# Swapping antibody side chains against a Pseudomonas Cro/CI family regulator

The surface this antibody Fv covers runs from the end of a helix, across neighboring strands, and along an extended loop rich in proline and arginine. It belongs to a Cro/CI family transcriptional regulator from Pseudomonas, possibly one domain of the full protein. All structures here are models, and every change in binding is a computed estimate that no experiment has checked.

Target: MVRQITLSQFATEKGQTKAGNLLGMTQSSVNKALQAGRDVFVTEHADGSFTAEELRPFPVQSAKRSRRRMLPIS

Starting antibody: VH: EVQLVESGGGLVQPGGSLRLSCAASGFTSSIYSIHWVRQAPGKGLEWVARILPPGNVIRYADSVKGRFTISADTSKNTAYLQMNSLRAEDTAVYYCAKIDYQSPEEPGEVWGQGTLVTVSS VL: DIQMTQSPSSLSASVGDRVTITCRASQDLLYDDDNELAWYQQKPGKAPKLLIYWADSLESGVPSRFSGSGSGTDFTLTISSLQPEDFATYYCQQIYQYPRTFGQGTKVEIK

Structure prediction before any mutation:
Amino acid sequence: MVRQITLSQFATEKGQTKAGNLLGMTQSSVNKALQAGRDVFVTEHADGSFTAEELRPFPVQSAKRSRRRMLPIS
Amino acid sequence: EVQLVESGGGLVQPGGSLRLSCAASGFTSSIYSIHWVRQAPGKGLEWVARILPPGNVIRYADSVKGRFTISADTSKNTAYLQMNSLRAEDTAVYYCAKIDYQSPEEPGEVWGQGTLVTVSS
Amino acid sequence: DIQMTQSPSSLSASVGDRVTITCRASQDLLYDDDNELAWYQQKPGKAPKLLIYWADSLESGVPSRFSGSGSGTDFTLTISSLQPEDFATYYCQQIYQYPRTFGQGTKVEIK
Repeated sequence: MVRQITLSQFATEKGQTKAGNLLGMTQSSVNKALQAGRDVFVTEHADGSFTAEELRPFPVQSAKRSRRRMLPIS
Repeated sequence: EVQLVESGGGLVQPGGSLRLSCAASGFTSSIYSIHWVRQAPGKGLEWVARILPPGNVIRYADSVKGRFTISADTSKNTAYLQMNSLRAEDTAVYYCAKIDYQSPEEPGEVWGQGTLVTVSS
Repeated sequence: DIQMTQSPSSLSASVGDRVTITCRASQDLLYDDDNELAWYQQKPGKAPKLLIYWADSLESGVPSRFSGSGSGTDFTLTISSLQPEDFATYYCQQIYQYPRTFGQGTKVEIK
């Protein structure tokens, strides 16, 4: 891992369209996540690839905690 | 046991300032957010602001944007709400709430008991 | 912003009654197979207490007579057999986006 930043910072650096291309998301999906204020963090890997991960709360004693999802990108 | 204690409320004139504190204790998680929610007398709940200290991710309600500033001192597990240019419509009980993101064995959401802010001439 | 509308604004019920409260969002709250809607209970002079998150998931320590249902824009909180301690005001909240917004509340009173 080279660095980790918010999706907002990443989109500011690359532009929404390019950020989407690098993450395997449409520009519309990037904009939607930004407008909703989603807690998405982008990891830059040593090979120059990018992945994104969304931080979501873990309610105690909930079956839904085991369904925490990563964004489907590489 | 996880506890949140708000402080800093009081009576203030319009245009004045107050700083609220939310001191959180009794937990080990390092990934959590703090929200401020207010309730005017006899009225419903209004979300005000939120901070997620990792990445310094901050959100505000439009009604307070530019006047209120949320911050955190993670070494003290304390969040602050600096309220400037106060108006009569800011009169409310201010609650803080902690949302946990890391420790499934801890309560996911905990609230304080609130601190009253009265803005009156 | 997402507007949340609750119905009714108040109701009177007896101990043992089945109570339903509805909540309508101005837009779809479905995100990644979860409906981003929470229900809170508040008693006078106390902080709100989370009952239900993700529309239908019961928070730890909340009695099983509480349940949530619905999808998209229409949601329901149900109390299957009302108890004396359930007389309170109930709020829905969308957790889909910022700013977070609450419904106006539903006051449940003893008949």

Antibody residues carry H: for the heavy chain or L: for the light chain and are numbered sequentially along each. Target residues have no prefix. Each mutant is made from, and compared with, the current lead, which at first is the starting antibody.

## L:Asp33Asn

L:Asp33 sits between other aspartates in CDR-L1 and only brushes Arg67. Swapping it for its neutral amide is predicted to boost binding, and this mutant becomes the current lead. L:Asn33 lightly touches Arg65, which now packs against L:Trp54 and forms a salt bridge with L:Asp56. Shedding a little-used charge may let the arginine-rich target segment settle differently.

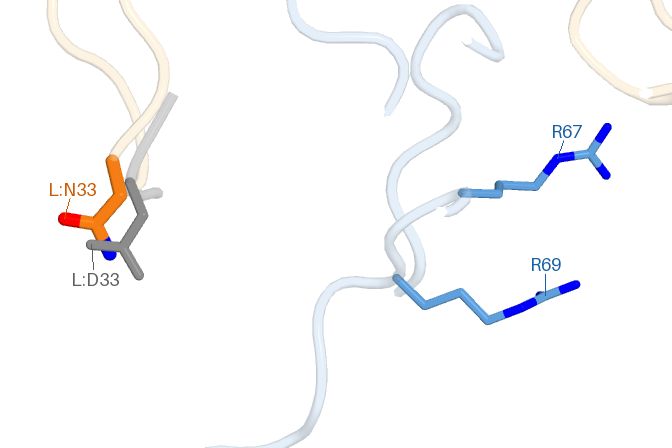
L:Asp33Asn near Arg67 and Arg69, with the old side chain in gray, the new one in orange and target residues in blue. Dashes in these pictures mark polar contacts in a single prediction; the text counts only contacts that most of the models share.

## H:Arg50His

H:Arg50, in CDR-H2, forms a salt bridge with Asp39. With histidine here, predicted binding is far weaker, and the lead is unchanged. The complex cannot be modeled reliably. Histidine is shorter and mostly uncharged, so it probably cannot replace arginine as a partner for the carboxylate.

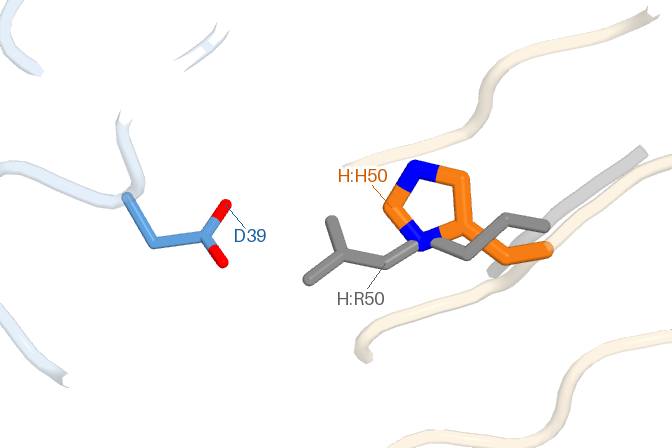
H:Arg50His shown with target Asp39.

## H:Gly55Ser/H:Tyr101Asn/L:Tyr31Glu/L:Asp34Lys

H:Gly55 grazes Thr6 and Phe41, while H:Tyr101 lies against Leu55, Arg56 and Pro57. L:Tyr31 rests on Arg38, Glu54 and Arg56 and hydrogen-bonds to Glu54, and L:Asp34 pairs with Arg56 and Arg65. The combination is a much poorer predicted binder and is dropped. No dependable pose emerges. Losing aromatic packing or placing like charges together could each hurt, but the swaps cannot be judged separately.

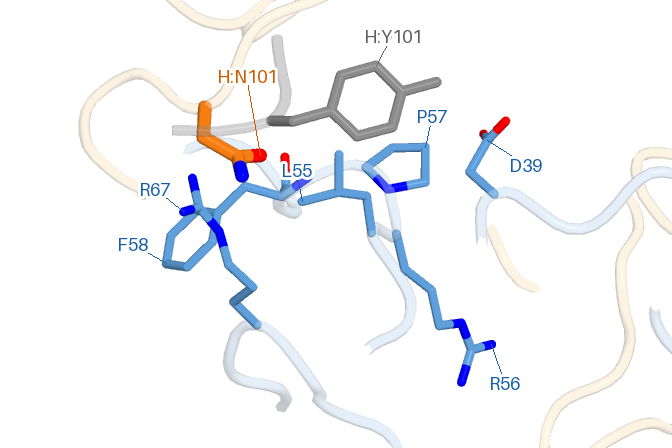
H:Tyr101Asn overlaid on the current lead's pose, with target Asp39, Leu55 to Phe58 and Arg67.

## L:Tyr98His

In CDR-L3, L:Tyr98 makes a backbone-to-backbone hydrogen bond with Ala36 and leans on Gly37. Histidine is predicted to diminish binding sharply, so tyrosine stays. The binding mode becomes uncertain. Since histidine has the same backbone, the likelier problem is its smaller, more polar ring.

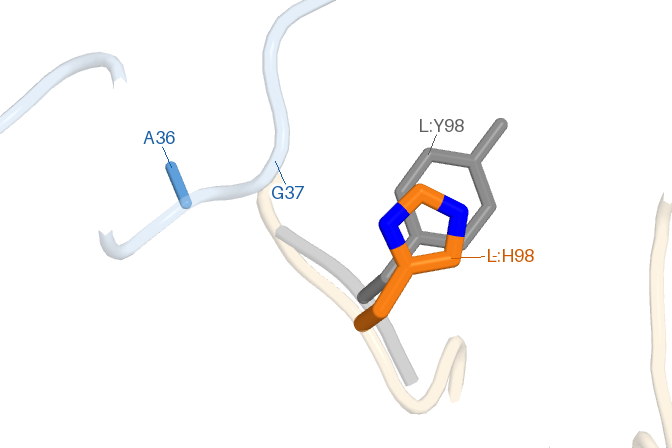
L:Tyr98His beside target Ala36 and Gly37.

## H:Arg50Asn

This swap puts an amide at the position that pairs with Asp39. The mutant is expected to be a far weaker binder and is set aside. As with histidine, there is no trustworthy model of the complex, which suggests that polarity alone cannot replace arginine's reach and charge.

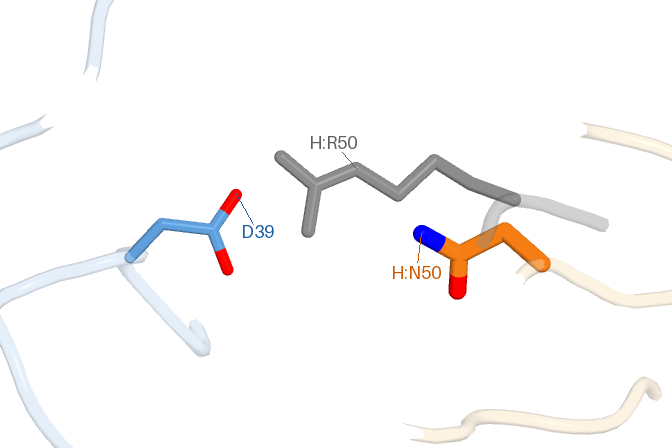
H:Arg50Asn shown with target Asp39.

## H:Pro54Tyr

H:Pro54, in CDR-H2, makes only glancing contact with Phe41. The tyrosine mutant is predicted to bind more tightly and takes over as the current lead. H:Tyr54 packs against Phe41 and hydrogen-bonds to Gln4. A ring with a polar tip seems well matched to strands that present an aromatic side chain near an amide.

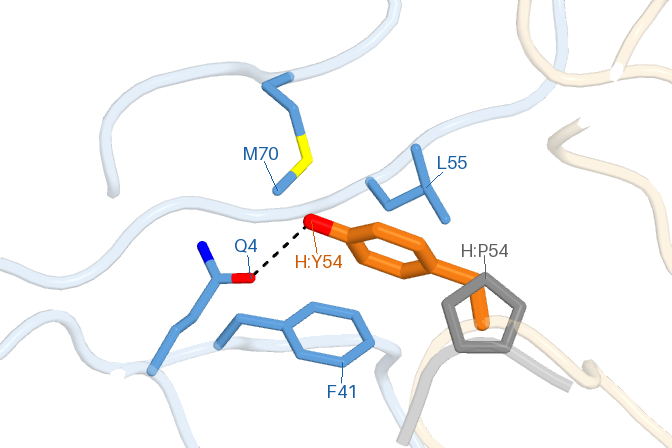
H:Pro54Tyr among target Gln4, Phe41, Leu55 and Met70.

## H:Arg59Pro

H:Arg59, also in CDR-H2, lies against Gly37 and hydrogen-bonds to its backbone. Predicted binding is much weaker with proline, and the swap is discarded. H:Pro59 has no lasting target contact, and H:Tyr54 loses Gln4 and Phe41, although H:Asn56 now meets Thr6. Proline cannot donate the hydrogen bond and may also distort the loop.

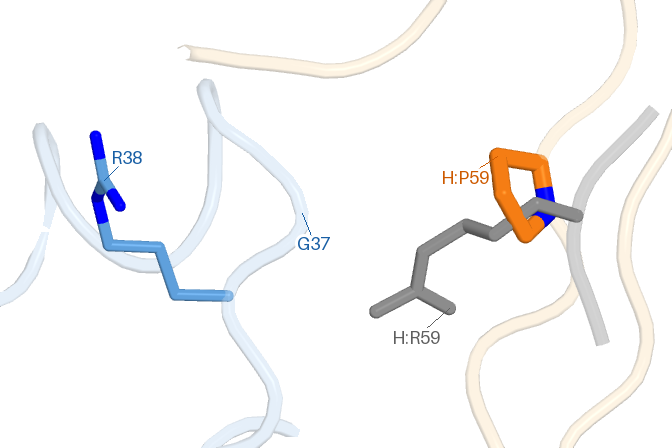
H:Arg59Pro next to target Gly37 and Arg38.

## H:Arg59Ile/H:Tyr101Arg/H:Glu105Ile/L:Tyr53Arg

H:Arg59 holds Gly37, H:Tyr101 covers Leu55 to Pro57, and framework residue L:Tyr53 rests on Pro59. H:Glu105 has no regular partner on the target. Together, these swaps are predicted to diminish binding greatly, leaving the lead as it is.

H:Arg101 gains a salt bridge with Asp39, hydrogen-bonds to the Leu55 backbone and still packs on Pro57. However, H:Ile59 and L:Arg53 only skim the target, H:Ile105 stays clear, and H:Leu52 loses its packing against Leu55. The new polar contacts apparently fail to offset the losses, though no single swap can be blamed.

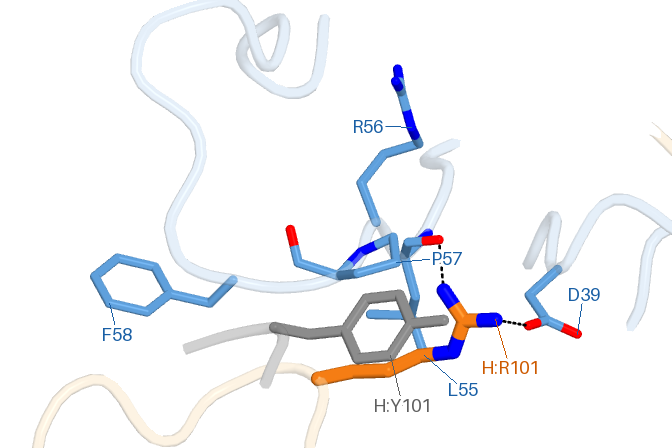
H:Tyr101Arg with target Asp39 and Leu55 to Phe58.

## H:Tyr54Asp

H:Tyr54 contacts Phe41 with its ring and hydrogen-bonds to Gln4. Aspartate makes a far poorer predicted binder, so tyrosine is kept. H:Asp54 loses the hydrogen bond and just grazes Phe41, which now packs against H:Val57. Like the original proline, aspartate is probably too short to engage both target residues.

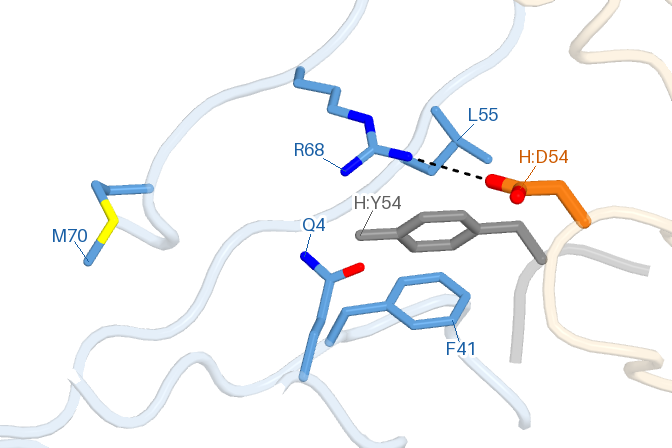
H:Tyr54Asp among target Gln4, Phe41, Leu55, Arg68 and Met70.

## H:Tyr101Gly/H:Ser103Ala/H:Glu106Asp/H:Gly108Asp

These swaps all lie in CDR-H3. H:Tyr101 covers Leu55 to Pro57, while H:Ser103 brushes Phe58, H:Glu106 brushes Val60, and H:Gly108 brushes both. The mutant is predicted to bind far more weakly and goes no further. Its placement on the target is unresolved. Removing the tyrosine ring is a plausible cause, but the other swaps could also reshape the loop.

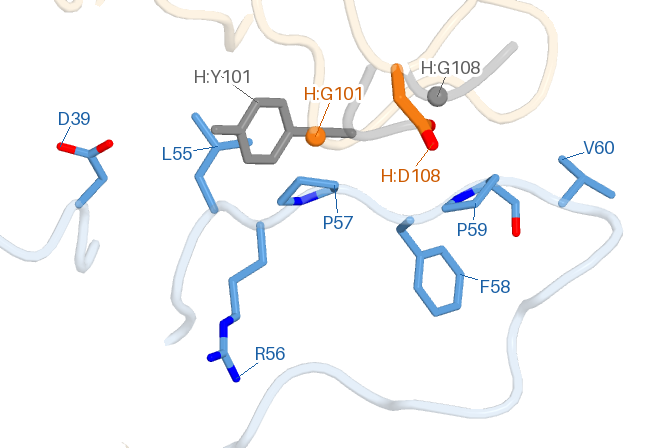
H:Tyr101Gly/H:Gly108Asp with target Asp39 and Leu55 to Val60.

## L:Tyr31Ile

L:Tyr31, in CDR-L1, packs against Arg38, Glu54 and Arg56 and hydrogen-bonds to Glu54. With isoleucine, predicted binding is much weaker, and the lead stands. L:Ile31 keeps only Arg38. L:Glu36 loses its salt bridge to Arg38, L:Tyr96 its backbone hydrogen bond there, and H:Arg59 its bond to Gly37. Tyrosine's flat ring and hydroxyl appear to organize this charged patch in a way that hydrophobic bulk cannot.

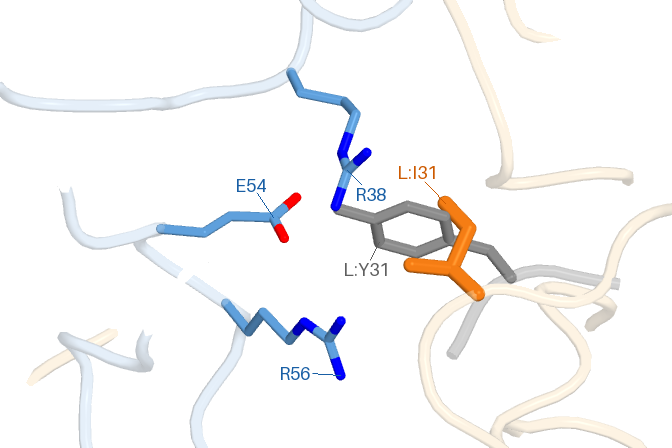
L:Tyr31Ile facing target Arg38, Glu54 and Arg56.

## H:Ser103Leu

H:Ser103 lightly touches Phe58 from CDR-H3. The leucine mutant is expected to be a weaker binder and is not kept. H:Leu103 only grazes Phe58 and Val60, so the extra bulk brings no firm packing. The contacts do not explain the decline.

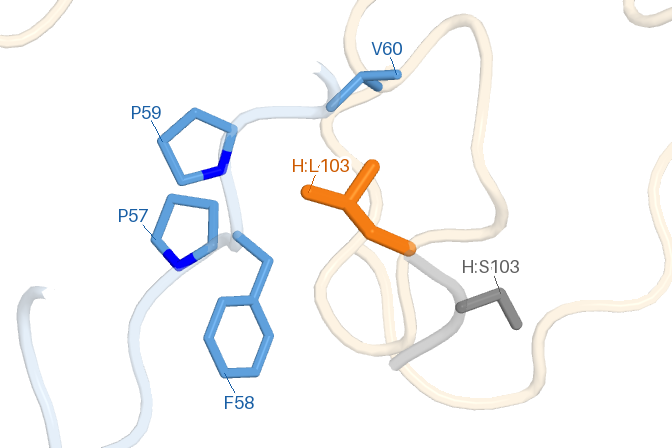
H:Ser103Leu alongside target Pro57 to Val60.

## H:Ser103Tyr/L:Tyr31Ala/L:Asp34Asn/L:Ser60Gly

H:Ser103 and L:Ser60 skim Phe58 and Val60, respectively. L:Tyr31 spans Arg38, Glu54 and Arg56, and L:Asp34 forms a salt bridge with Arg65. This set is predicted to diminish binding severely and is dropped.

L:Ala31 has no steady contact, and the other new residues touch the target only lightly. L:Asp32 pairs with Arg38 but comes close to the like-charged Glu54, while H:Arg59 releases Gly37 and L:Glu36 loses its salt bridge with Arg38. The pattern resembles L:Tyr31Ile, hinting that the missing tyrosine contributes.

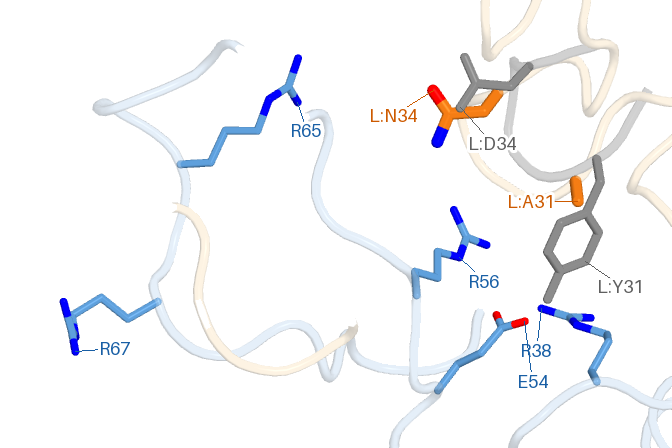
L:Tyr31Ala/L:Asp34Asn with target Arg38, Glu54, Arg56, Arg65 and Arg67.

## L:Ser60Asn

L:Ser60, in CDR-L2, makes slight contact with Val60. Asparagine leaves predicted binding about the same, and the lead keeps serine. L:Asn60 brushes Val60 and Gln61, consistent with an edge position that accepts either small polar residue.

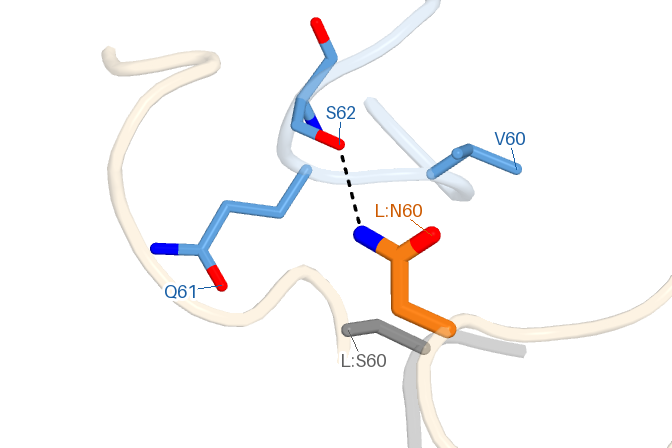
L:Ser60Asn near target Val60, Gln61 and Ser62.

## L:Tyr96Lys

L:Tyr96, in CDR-L3, hydrogen-bonds to Arg38 through its backbone. The lysine mutant is predicted to bind more weakly and is set aside. The backbone bond survives, but L:Tyr31 loses its packing and hydrogen bond with Glu54. The ring at L:96 may help position L:Tyr31, or a positive charge may sit poorly near Arg38.

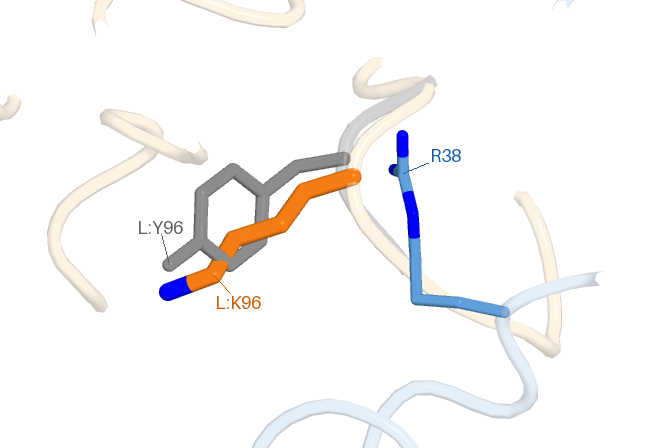
L:Tyr96Lys beside target Arg38.

## L:Tyr98Phe

This swap removes the hydroxyl from the residue that bonds to the Ala36 backbone and rests on Gly37. Predicted binding is essentially unchanged, and tyrosine is retained. L:Phe98 preserves both interactions, although H:Arg59 loses its hold on Gly37. Taken with the histidine mutant, this suggests that the six-membered ring matters more than the hydroxyl.

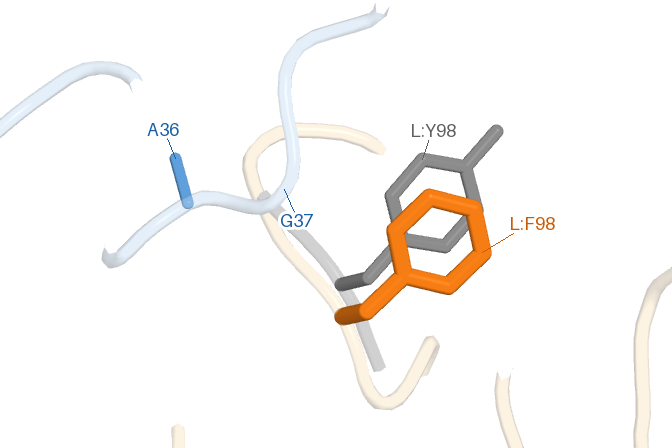
L:Tyr98Phe beside target Ala36 and Gly37.

## H:Pro53Leu/H:Gly55Met/H:Pro107Glu/L:Glu59Ala

H:Gly55 grazes Thr6 and Phe41, and H:Pro107 grazes Val60. Neither H:Pro53 nor L:Glu59 touches the target consistently. The combination is a better predicted binder and becomes the current lead.

H:Met55 packs against Ile5 and Phe41, H:Tyr54 adds packing with Gln4 and Leu55, and H:Val57 meets Phe41. L:Ala59 brushes Val60, while H:Leu53 and H:Glu107 have no steady partner. H:Ile31 and H:Leu52 give up packing against Leu55, and L:Glu36 loses its salt bridge with Arg38. Fuller coverage of the hydrophobic strand surface may explain the gain, but no mutant isolates any of these swaps.

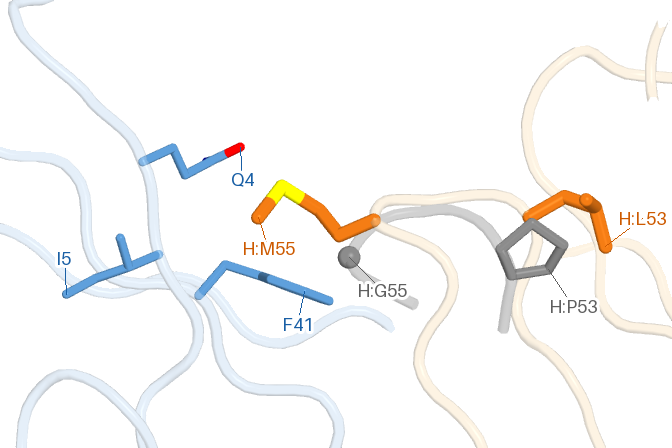
H:Gly55Met/H:Pro53Leu with target Gln4, Ile5 and Phe41.

## The resulting antibody

The best design carries H:Pro53Leu/H:Pro54Tyr/H:Gly55Met/H:Pro107Glu/L:Asp33Asn/L:Glu59Ala. It is predicted to bind far more tightly than the starting antibody, and its interface is modeled with confidence.

Final antibody: VH: EVQLVESGGGLVQPGGSLRLSCAASGFTSSIYSIHWVRQAPGKGLEWVARILLYMNVIRYADSVKGRFTISADTSKNTAYLQMNSLRAEDTAVYYCAKIDYQSPEEEGEVWGQGTLVTVSS VL: DIQMTQSPSSLSASVGDRVTITCRASQDLLYDNDNELAWYQQKPGKAPKLLIYWADSLASGVPSRFSGSGSGTDFTLTISSLQPEDFATYYCQQIYQYPRTFGQGTKVEIK

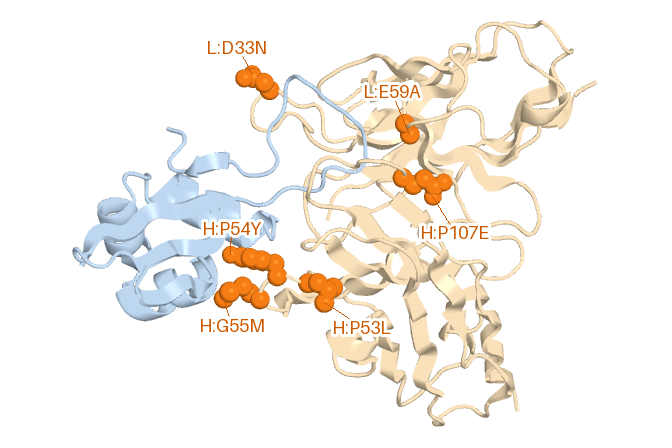
The whole final complex, with the target in pale blue, the antibody in pale orange and side chains that differ from the start as orange spheres.

## What this target wants from a binder

Around Asp39 and Gly37, the predictions favor long, positively charged side chains at H:50 and H:59, both arginines that pair with Asp39 in the final model. Beside them, L:98 suits tyrosine or phenylalanine, and L:96 fares better as tyrosine than as lysine.

The charged patch of Arg38, Glu54 and Arg56 favors tyrosine at L:31, while L:Asp32, L:Asp34 and L:Glu36 supply salt bridges to the target's arginines. Not every acid helps, since L:33 is predicted to do better as asparagine.

Around Gln4, Ile5 and Phe41, the models favor tyrosine at H:54, and the best design adds methionine at H:55. H:Tyr101 covers Leu55 to Pro57. Every mutant replacing it is a much poorer predicted binder, though each also carries other swaps.

The predictions argue against shortening and neutralizing H:Arg50, placing proline at H:59, aspartate at H:54 or histidine at L:98, removing the ring from L:31, and enlarging H:Ser103 to leucine. The predicted gains all come from changing residues that touched the target lightly or not at all, while leaving the central arginines and tyrosines in place.